Engineer: What is the target, and which part of it does the binder face? I have this sequence for it: MIFIKDYLNKIRWDDRMKPEEYTLTYLDRNKEEKEVPYLEIKEIGDDYIRVEKDKNKGFVEIPMHRIRKIKKSGFIVWQRYGTKEI

Analyst: It is a DUF504 domain-containing protein from a Candidatus Woesearchaeota archaeon, possibly one domain of a longer chain. The modelled site combines helix residues R12, W13, P19, E20, Y38 and L39 with loop residues D14, D15, R16 and I41. Structures and outcomes alike are computed: each binding effect is judged from a predicted complex and how well its interface scores, so whether any design really binds is unknown.

Engineer: The binder is a nanobody, numbered straight along the chain. The starting design reads: QVQLVESGGGLVQAGGSLRLACIASGRISSRYYMAWFRQAPGKEREFVAAIGLRYGFTYYGESVKGRFTISRDNAKNTVYLQMNRLKPEDTAVYFCAATKYLPGGPPSASSYDFWGQGTQVTVSS

Co-folded model of the target and the binder:
């Protein structure tokens, strides 16, 4: 299984992958699923990502362990299976 | 068939700034990734920063994060490295590199197909 950070970086640096085709699903603090386009990620850190909160109004920081799925054109290409990423 | 020419190097006092430019020519396109590497005497090349030309994603080496900024001007096929708060340990020859494919990520020097000749940056104390 590829780690989430490595998958997110692969989308940025592999010419065969088109970032605009990808979305992420994460759990917010209320354990509700939220979906965000990959292109709204402004930073991939060691154990978090920052996504654009509002047009130039700041960012939401999402811990990587709360990212549940990555979809390519609506199809799941990465997901957690009941076990937290190490 | 991509040619890279670096410029902007020189001598600067510690705490100062320099702006490097890398002009690309030949079969360059927005699908390329460009990076800066540096090499001090007797050391291996060190990754400095990278930028994707199409989407503008950036990536920084830990030793320069927060001090250096990489940017691009696709109309001029040019990538810049703004180097602030320079330290003597930043002294090196700075090389521009380019490729279409980075499967191992930006820091892997072996992934880059095209290289410039380098420009010397010297930071005095």
């Amino acid at each position: 299984m590829i780690f989430i950070k490595d998958y997110l970086n692969k989308i940025r640096w592999d010419d065969r992958m088109k970032p605009e085709e990808y979305t992420l699903t994460y759990l917010d603090r209320n354990k509700e699923e939220k979906e965000v386009p990959y292109l709204e990620i402004k930073e991939i850190g060691d154990d978090y990502i920052r996504v654009e909160k509002d047009k130039n109004k700041g960012f939401v920081e999402i811990p990587m362990h709360r990212i549940r799925k990555i979809k390519k054109s609506g199809f799941i290409v990465w997901q957690r299976y009941g076990t937290k990423e190490i | 068939q991509v040619q890279l020419v670096e410029s902007g190097g020189g001598l600067v006092q510690a705490g100062g700034s320099l702006r490097l430019a890398c002009i690309a020519s030949g079969r360059i396109s927005s699908r390329y990734y460009m990076a800066w590497f540096r090499q001090a005497p007797g050391k291996e090349r060190e990754f400095v920063a990278a930028i994707g030309l199409r989407y503008g994603f950036t990536y920084y080496g830990e030793s320069v994060k927060g001090r250096f900024t990489i940017s691009r001007d696709n109309a001029k096929n040019t990538v810049y490295l703004q180097m602030n708060r320079l330290k003597p340990e930043d002294t090196a020859v700075y090389f521009c590199a380019a490729t279409k494919y980075l499967p191992g990520g930006p820091p892997s020097a072996s992934s880059y197909d095209f290289w410039g000749q380098g420009t010397q940056v010297t930071v005095s104390s």

Analyst: In its predicted pose, all three CDR loops meet the target, and much of the contact gathers on target W13. From CDR1, binder Y33 lies against W13 and D15 and hydrogen-bonds to the backbone of D15, while R31 forms a salt bridge with D15. From CDR2, Y55 covers P19 and E20 with a hydrogen bond to E20, F57 spans R12, W13, P19 and L39, and Y59 touches W13. From CDR3, Y101 packs against R16 and hydrogen-bonds to it, and L102 and P106 rest on W13.

Engineer: The first design pairs R31N with Y55F. R31 holds the salt bridge to D15, and Y55 holds P19 and E20. What do the predictions say?

Analyst: It is inferior by the score, so the starting design remains the current lead. The model settles on no reliable placement for either new residue, so there are no new contacts to read. One plausible factor is that F55 lacks the hydroxyl that Y55 uses to reach E20, but the two edits are not separated.

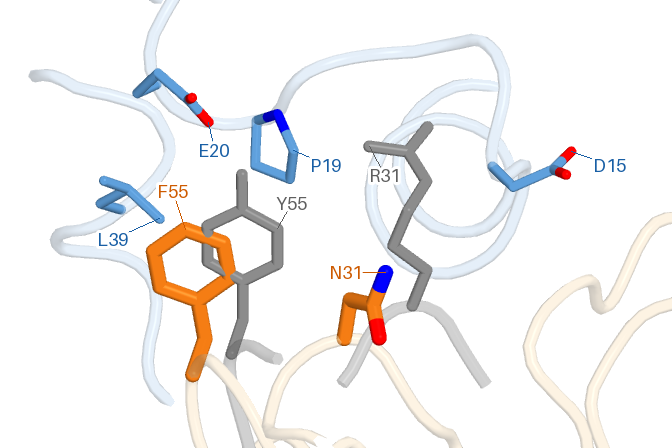
Close-up of R31N and Y55F, with the old side chains in gray, the new ones in orange and target residues D15, P19, E20 and L39 in blue. Throughout, dashed lines are the polar contacts of just the one model drawn; some don't hold up in repeat predictions, and the text doesn't count them.

Engineer: Next, L102F and P106D go onto the starting design. Both old residues sit against W13. Does the pair help?

Analyst: No, it is predicted to be harmful, and neither edit is kept. The new side chains have no trustworthy position. Aspartate is charged, which probably makes it a poorer partner than proline for the largely nonpolar ring of W13.

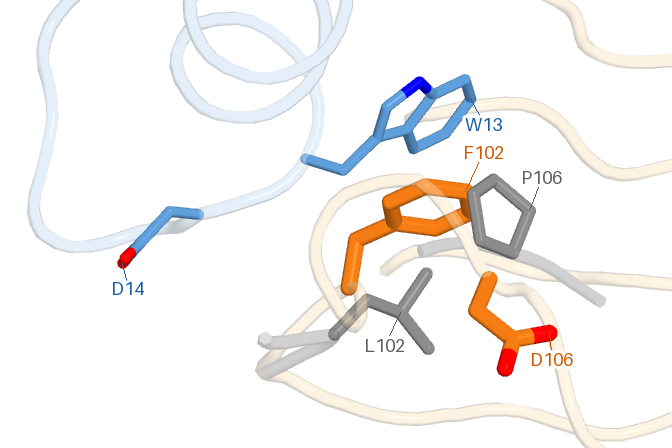
Close-up of L102F and P106D, laid onto the earlier design's pose, with target residues W13 and D14 drawn.

Engineer: Then K100L with P106S. K100 only grazes D15, while P106 rests on W13. How does that design fare?

Analyst: The edits are expected to hurt, and the lead does not change. Again the variant's pose is too uncertain to give contacts. K100L removes a positive charge near the acidic D15, which may contribute, as may the more polar serine at 106.

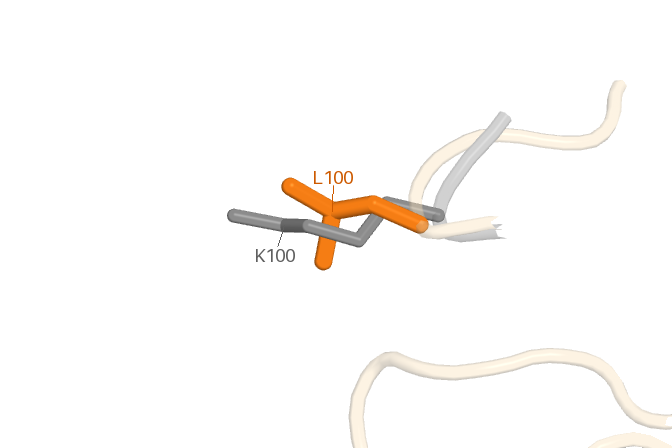
Close-up of K100L, laid onto the earlier design's pose, with no target residue close enough to be drawn.

Engineer: The next design has three edits: R31K, F57W and P103R. R31 has its salt bridge to D15, F57 covers R12, W13, P19 and L39, and P103 has no steady contact. Which way does it go?

Analyst: It is superior by the score and becomes the current lead, with K31, W57 and R103 carried forward. W57 keeps everything F57 touched and adds Y38, and R103 comes near D15. K31 makes no steady contact, so the original salt bridge is lost. Nearby, Y55 now also reaches L39, Y101 moves from R16 to D15, L102 gains a backbone hydrogen bond to D15, and Y33 loses its own hydrogen bond there. The larger aromatic surface of tryptophan is a likely contributor, though the three edits arrive together.

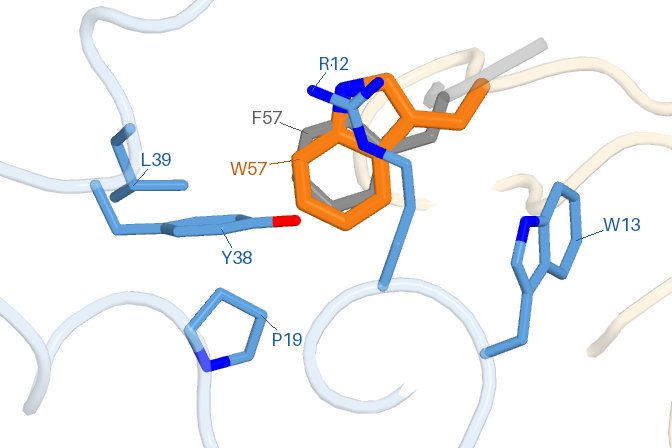
Close-up of F57W, with target residues R12, W13, P19, Y38 and L39 drawn.

Engineer: On that lead, Y33L and Y55L replace two tyrosines. Y33 packs on W13 and D15; Y55 touches P19 and L39 and hydrogen-bonds to E20. Is leucine enough?

Analyst: Not by these predictions: the design is far inferior by the score and is dropped. Neither leucine is placed with confidence. Leucine is nonpolar and cannot replace the hydrogen bond from Y55 to E20, which may be part of the cost.

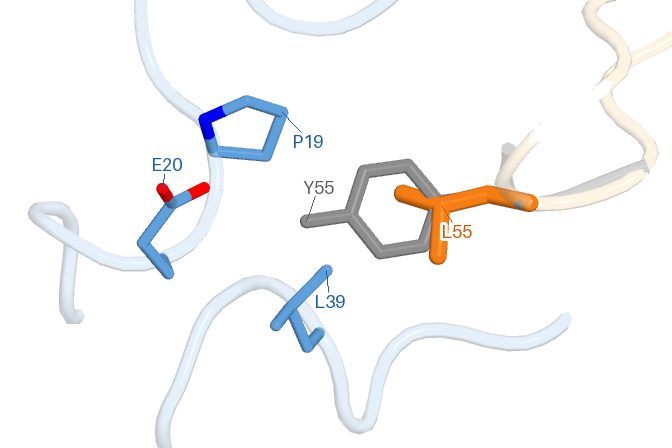
Close-up of Y55L, laid onto the earlier design's pose, with target residues P19, E20 and L39 drawn.

Engineer: Now G52Y, W57M and Y101R. G52 sits close to W13, W57 spans R12, W13, P19, Y38 and L39, and Y101 packs on D15. What is the verdict?

Analyst: Strongly harmful, as predicted, so the lead stands. None of the three has a dependable pose. R101 would seem to suit D15 by charge, so charge matching alone does not rescue this design; losing the broad aromatic side chain at 57 is a reasonable suspect.

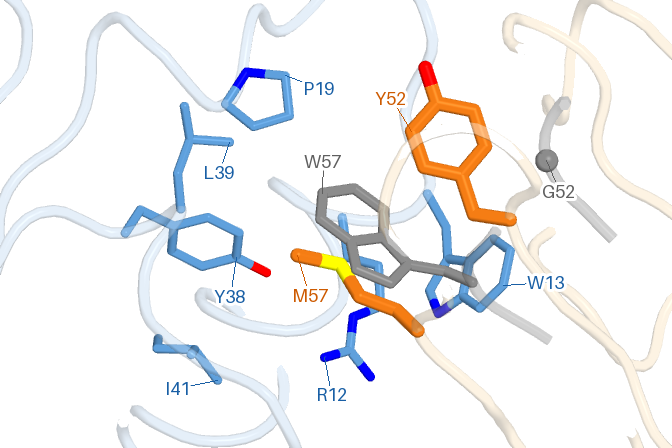
Close-up of G52Y and W57M, with target residues R12, W13, P19, Y38, L39 and I41 drawn.

Engineer: Y33N and Y55R come next, at the same two tyrosines, with their contacts to W13 and D15, and to P19, L39 and E20. Does polarity or charge work better there?

Analyst: The pair is expected to hurt, and the lead keeps both tyrosines. N33 only skims W13, and R55 keeps just L39. Binder R54 gains hydrogen bonds to the backbones of D14 and M17 and packs on P19, but W57 loses Y38. A small polar asparagine probably offers W13 less than tyrosine does.

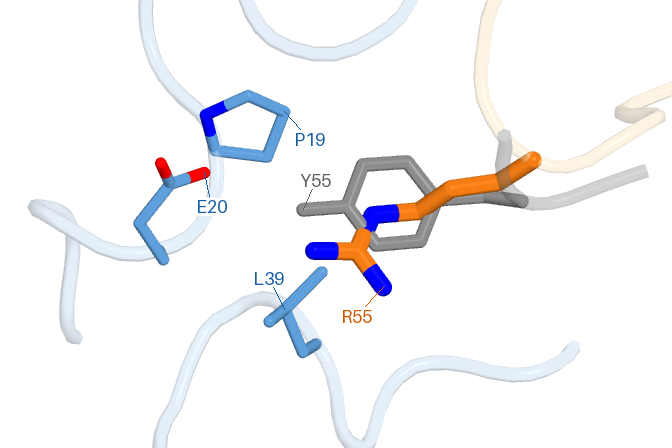
Close-up of Y55R, with target residues P19, E20 and L39 drawn.

Engineer: Next are Y59A and L102M. Y59 packs on W13, and L102 has its backbone hydrogen bond to D15. What happens when one side chain shrinks and the other changes shape?

Analyst: The design is superior by the score, so A59 and M102 join the current lead. M102 now lies on W13 and keeps the backbone hydrogen bond to D15. A59 still touches W13 and A50 begins to, while W57 gives up its W13 contact. Methionine's flexible, nonpolar side chain plausibly suits W13, although the effect of Y59A is not isolated.

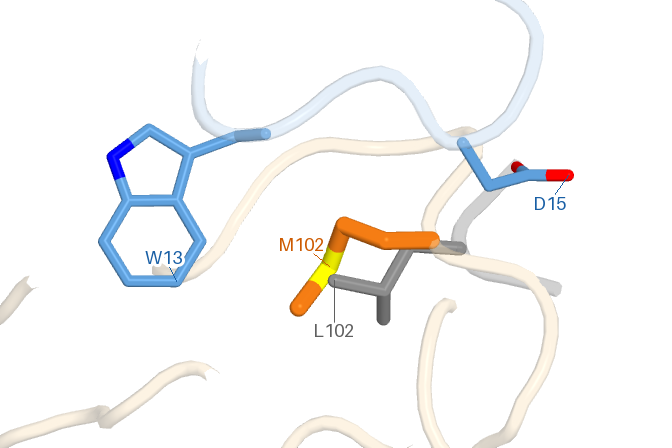
Close-up of L102M, with target residues W13 and D15 drawn.

Engineer: With those in place, the next design brings Y55V and P106F. Y55 holds P19, L39 and E20; P106 sits on W13. Does it improve the lead?

Analyst: It is inferior by the score, and both edits are discarded. F106 still packs on W13, and new backbone-to-backbone hydrogen bonds link M102 with D15 and G104 with W13. V55, however, has no steady contact. Valine is probably too short to cover what tyrosine covers, and the gains elsewhere do not make up for it.

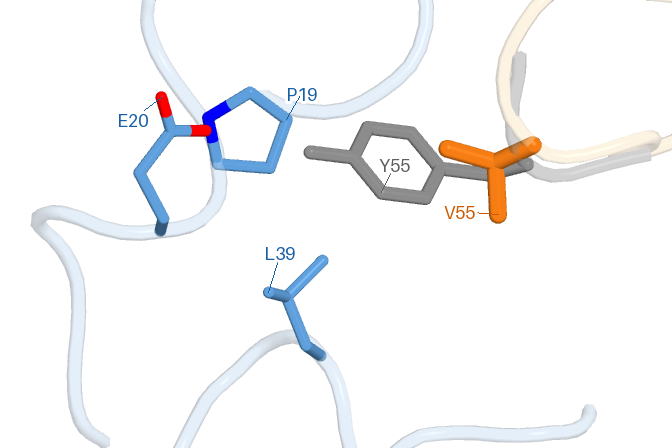
Close-up of Y55V, with target residues P19, E20 and L39 drawn.

Engineer: Y33V and P106L follow. Y33 touches W13 and D15, and P106 touches W13. Are these edits helpful or harmful?

Analyst: Together they are predicted to be helpful, so V33 and L106 enter the current lead. Both still pack on W13, though V33 no longer reaches D15. W57 regains W13 while A50 and A59 let go of it. A small nonpolar residue at 33 seems compatible with W13, but the pair cannot show which edit matters.

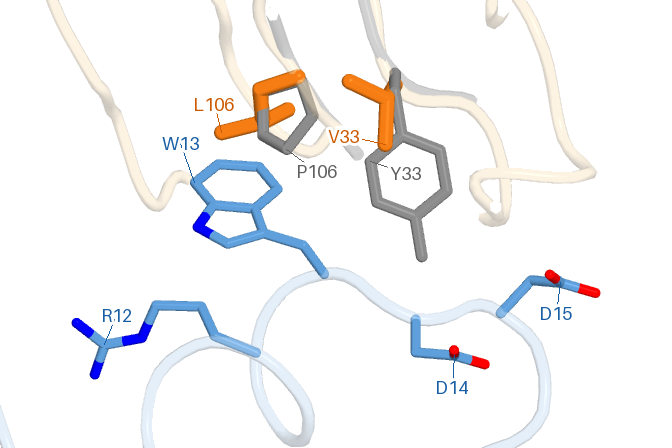
Close-up of Y33V and P106L, with target residues R12, W13, D14 and D15 drawn.

Engineer: Now G52F, R54H and Y101I. In the lead, G52 is just within reach of W13, R54 of E20 and Y101 of D15. Can such light contacts be changed freely?

Analyst: Apparently not in this combination, which is far inferior by the score. The lead is unchanged, and no new side chain is placed reliably. Phenylalanine is much bulkier than glycine, so crowding at 52 is one possible cause.

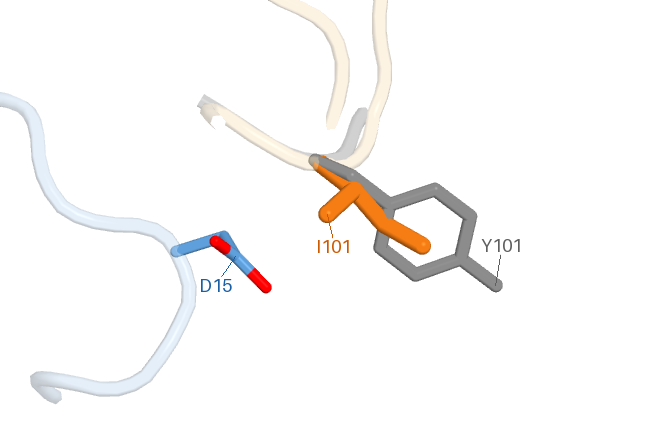
Close-up of Y101I, laid onto the earlier design's pose, with target residue D15 drawn.

Engineer: L106P puts the original proline back, alongside S111D. L106 packs on W13, and S111 has no steady target contact. What does the model favor?

Analyst: It favors the new design, which is superior by the score. P106 and D111 are carried forward. P106 packs on W13 just as L106 did, and D111 touches nothing steadily. The contacts therefore do not explain the gain, and it cannot be assigned to either edit.

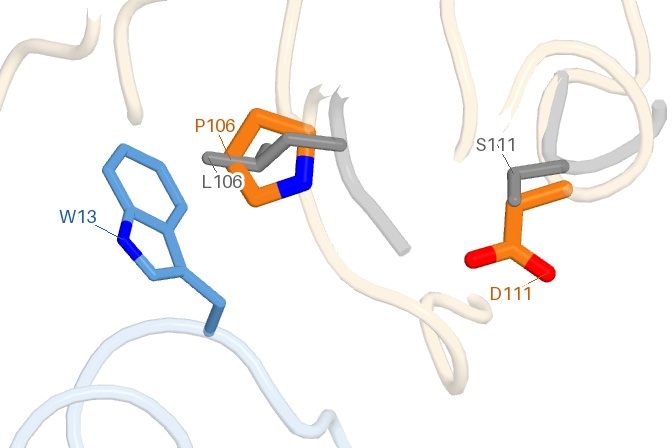
Close-up of L106P and S111D, with target residue W13 drawn.

Engineer: From there, W57I and Y101H. W57 reaches R12, W13, P19, Y38 and L39, and Y101 packs on D15. Does a smaller residue at 57 hold on?

Analyst: Only partly, and the design is predicted to be strongly harmful, so W57 and Y101 stay. I57 keeps R12 and W13 but loses P19, Y38 and L39, and H101 merely comes near D15. Isoleucine likely has too little surface to span the whole patch.

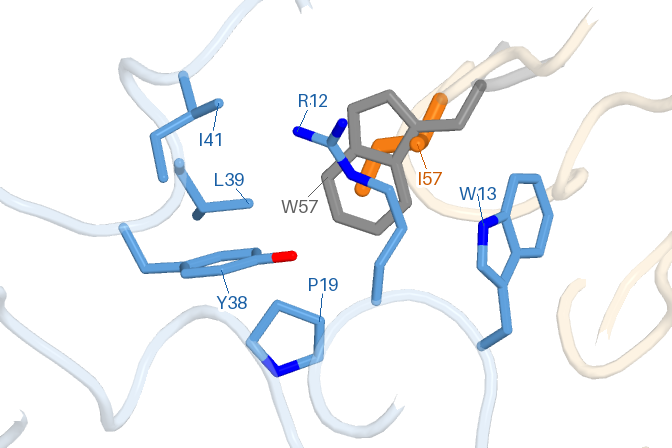
Close-up of W57I, with target residues R12, W13, P19, Y38, L39 and I41 drawn.

Engineer: A50M, G52L and P106L come as a set. A50 and G52 lie lightly near W13, and P106 packs on it. Does more nonpolar bulk around W13 help?

Analyst: It is expected to hurt badly, and the lead keeps all three original residues. The model gives the new ones no clear position. Two larger side chains replacing alanine and glycine may crowd the interface.

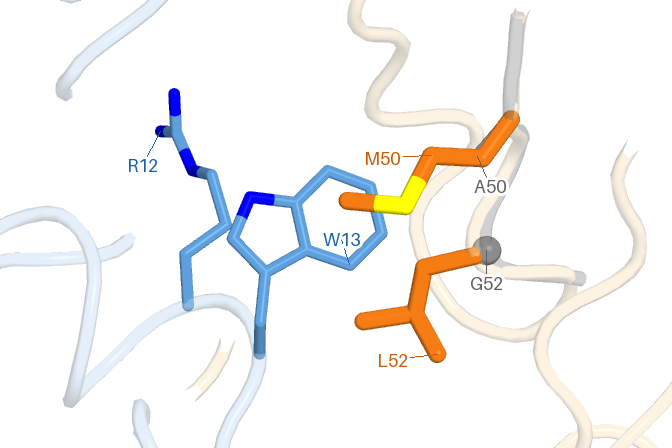
Close-up of A50M and G52L, laid onto the earlier design's pose, with target residues R12 and W13 drawn.

Engineer: Then Y55H, W57N and Y101D. Y55 packs on L39, W57 covers its five-residue patch, and Y101 sits on D15. How is this design judged?

Analyst: Far inferior by the score, so nothing is carried over. No reliable pose emerges for the three. D101 would bring a negative charge towards D15, which is also negative, a likely part of the problem.

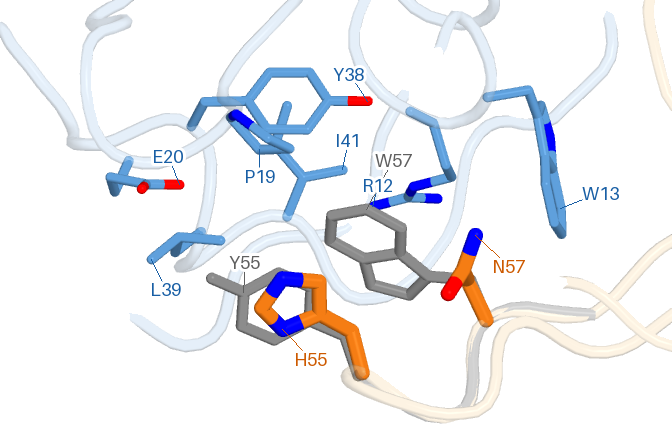
Close-up of Y55H and W57N, laid onto the earlier design's pose, with target residues R12, W13, P19, E20, Y38, L39 and I41 drawn.

Engineer: V33M and W57Y keep both positions fairly nonpolar, and 57 aromatic. V33 packs on W13, and W57 on R12, W13, P19, Y38 and L39. Is that close enough?

Analyst: The predictions say no, by a large margin, and the lead stands. M33 still packs on W13, and Y57 keeps R12, W13 and P19 but loses Y38 and L39. Tyrosine's smaller aromatic surface probably explains that loss of reach.

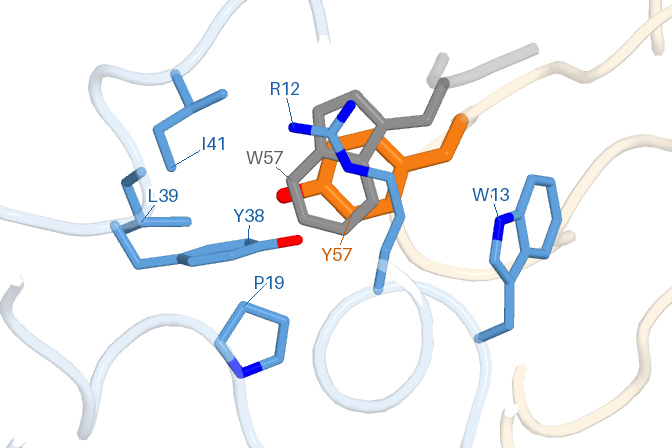
Close-up of W57Y, with target residues R12, W13, P19, Y38, L39 and I41 drawn.

Engineer: Which design is best overall, and what is its sequence?

Analyst: The one that gained L106P and S111D; by the score it is far superior to the starting design. Its sequence is: QVQLVESGGGLVQAGGSLRLACIASGRISSKYVMAWFRQAPGKEREFVAAIGLRYGWTAYGESVKGRFTISRDNAKNTVYLQMNRLKPEDTAVYFCAATKYMRGGPPSASDYDFWGQGTQVTVSS

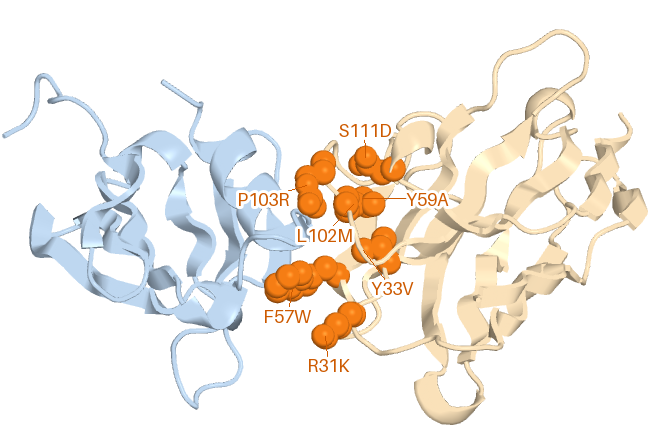
The whole final complex, with the target in pale blue, the binder in pale orange and the side chains that differ from the start as orange spheres.

Engineer: So what does this target want from a binder?

Analyst: The predictions favor nonpolar cover over W13, a broad aromatic beside it, and a CDR3 that engages D15. Position 57 carries the widest contact, and tryptophan is the favored choice: methionine, isoleucine, asparagine and tyrosine all appear in far worse designs, though always with other edits. At 33, valine packs on W13 in the best design; leucine, asparagine and methionine appear only in losing ones.

Engineer: And the rest of the interface?

Analyst: Keep Y55, which packs on L39 in the best design; phenylalanine, leucine, arginine, valine and histidine there all come in losing combinations. In CDR3, M102 covers W13 and hydrogen-bonds to D15 through its backbone, R103 forms a salt bridge with D15 despite lying near the like-charged R16, and Y101 packs on D15. Proline at 106 is a sound default against W13. Leucine there appears in both a winning and a losing design, so it is not ruled out.

Engineer: What should a designer avoid?

Analyst: Large side chains at 52, where tyrosine, phenylalanine and leucine each come with a far worse design; glycine is the safer choice. Avoid, too, trading Y101 for arginine, isoleucine, histidine or aspartate, or shrinking W57. Because the edits were tested in groups, these are preferences of the predictions, not proven rules for single residues.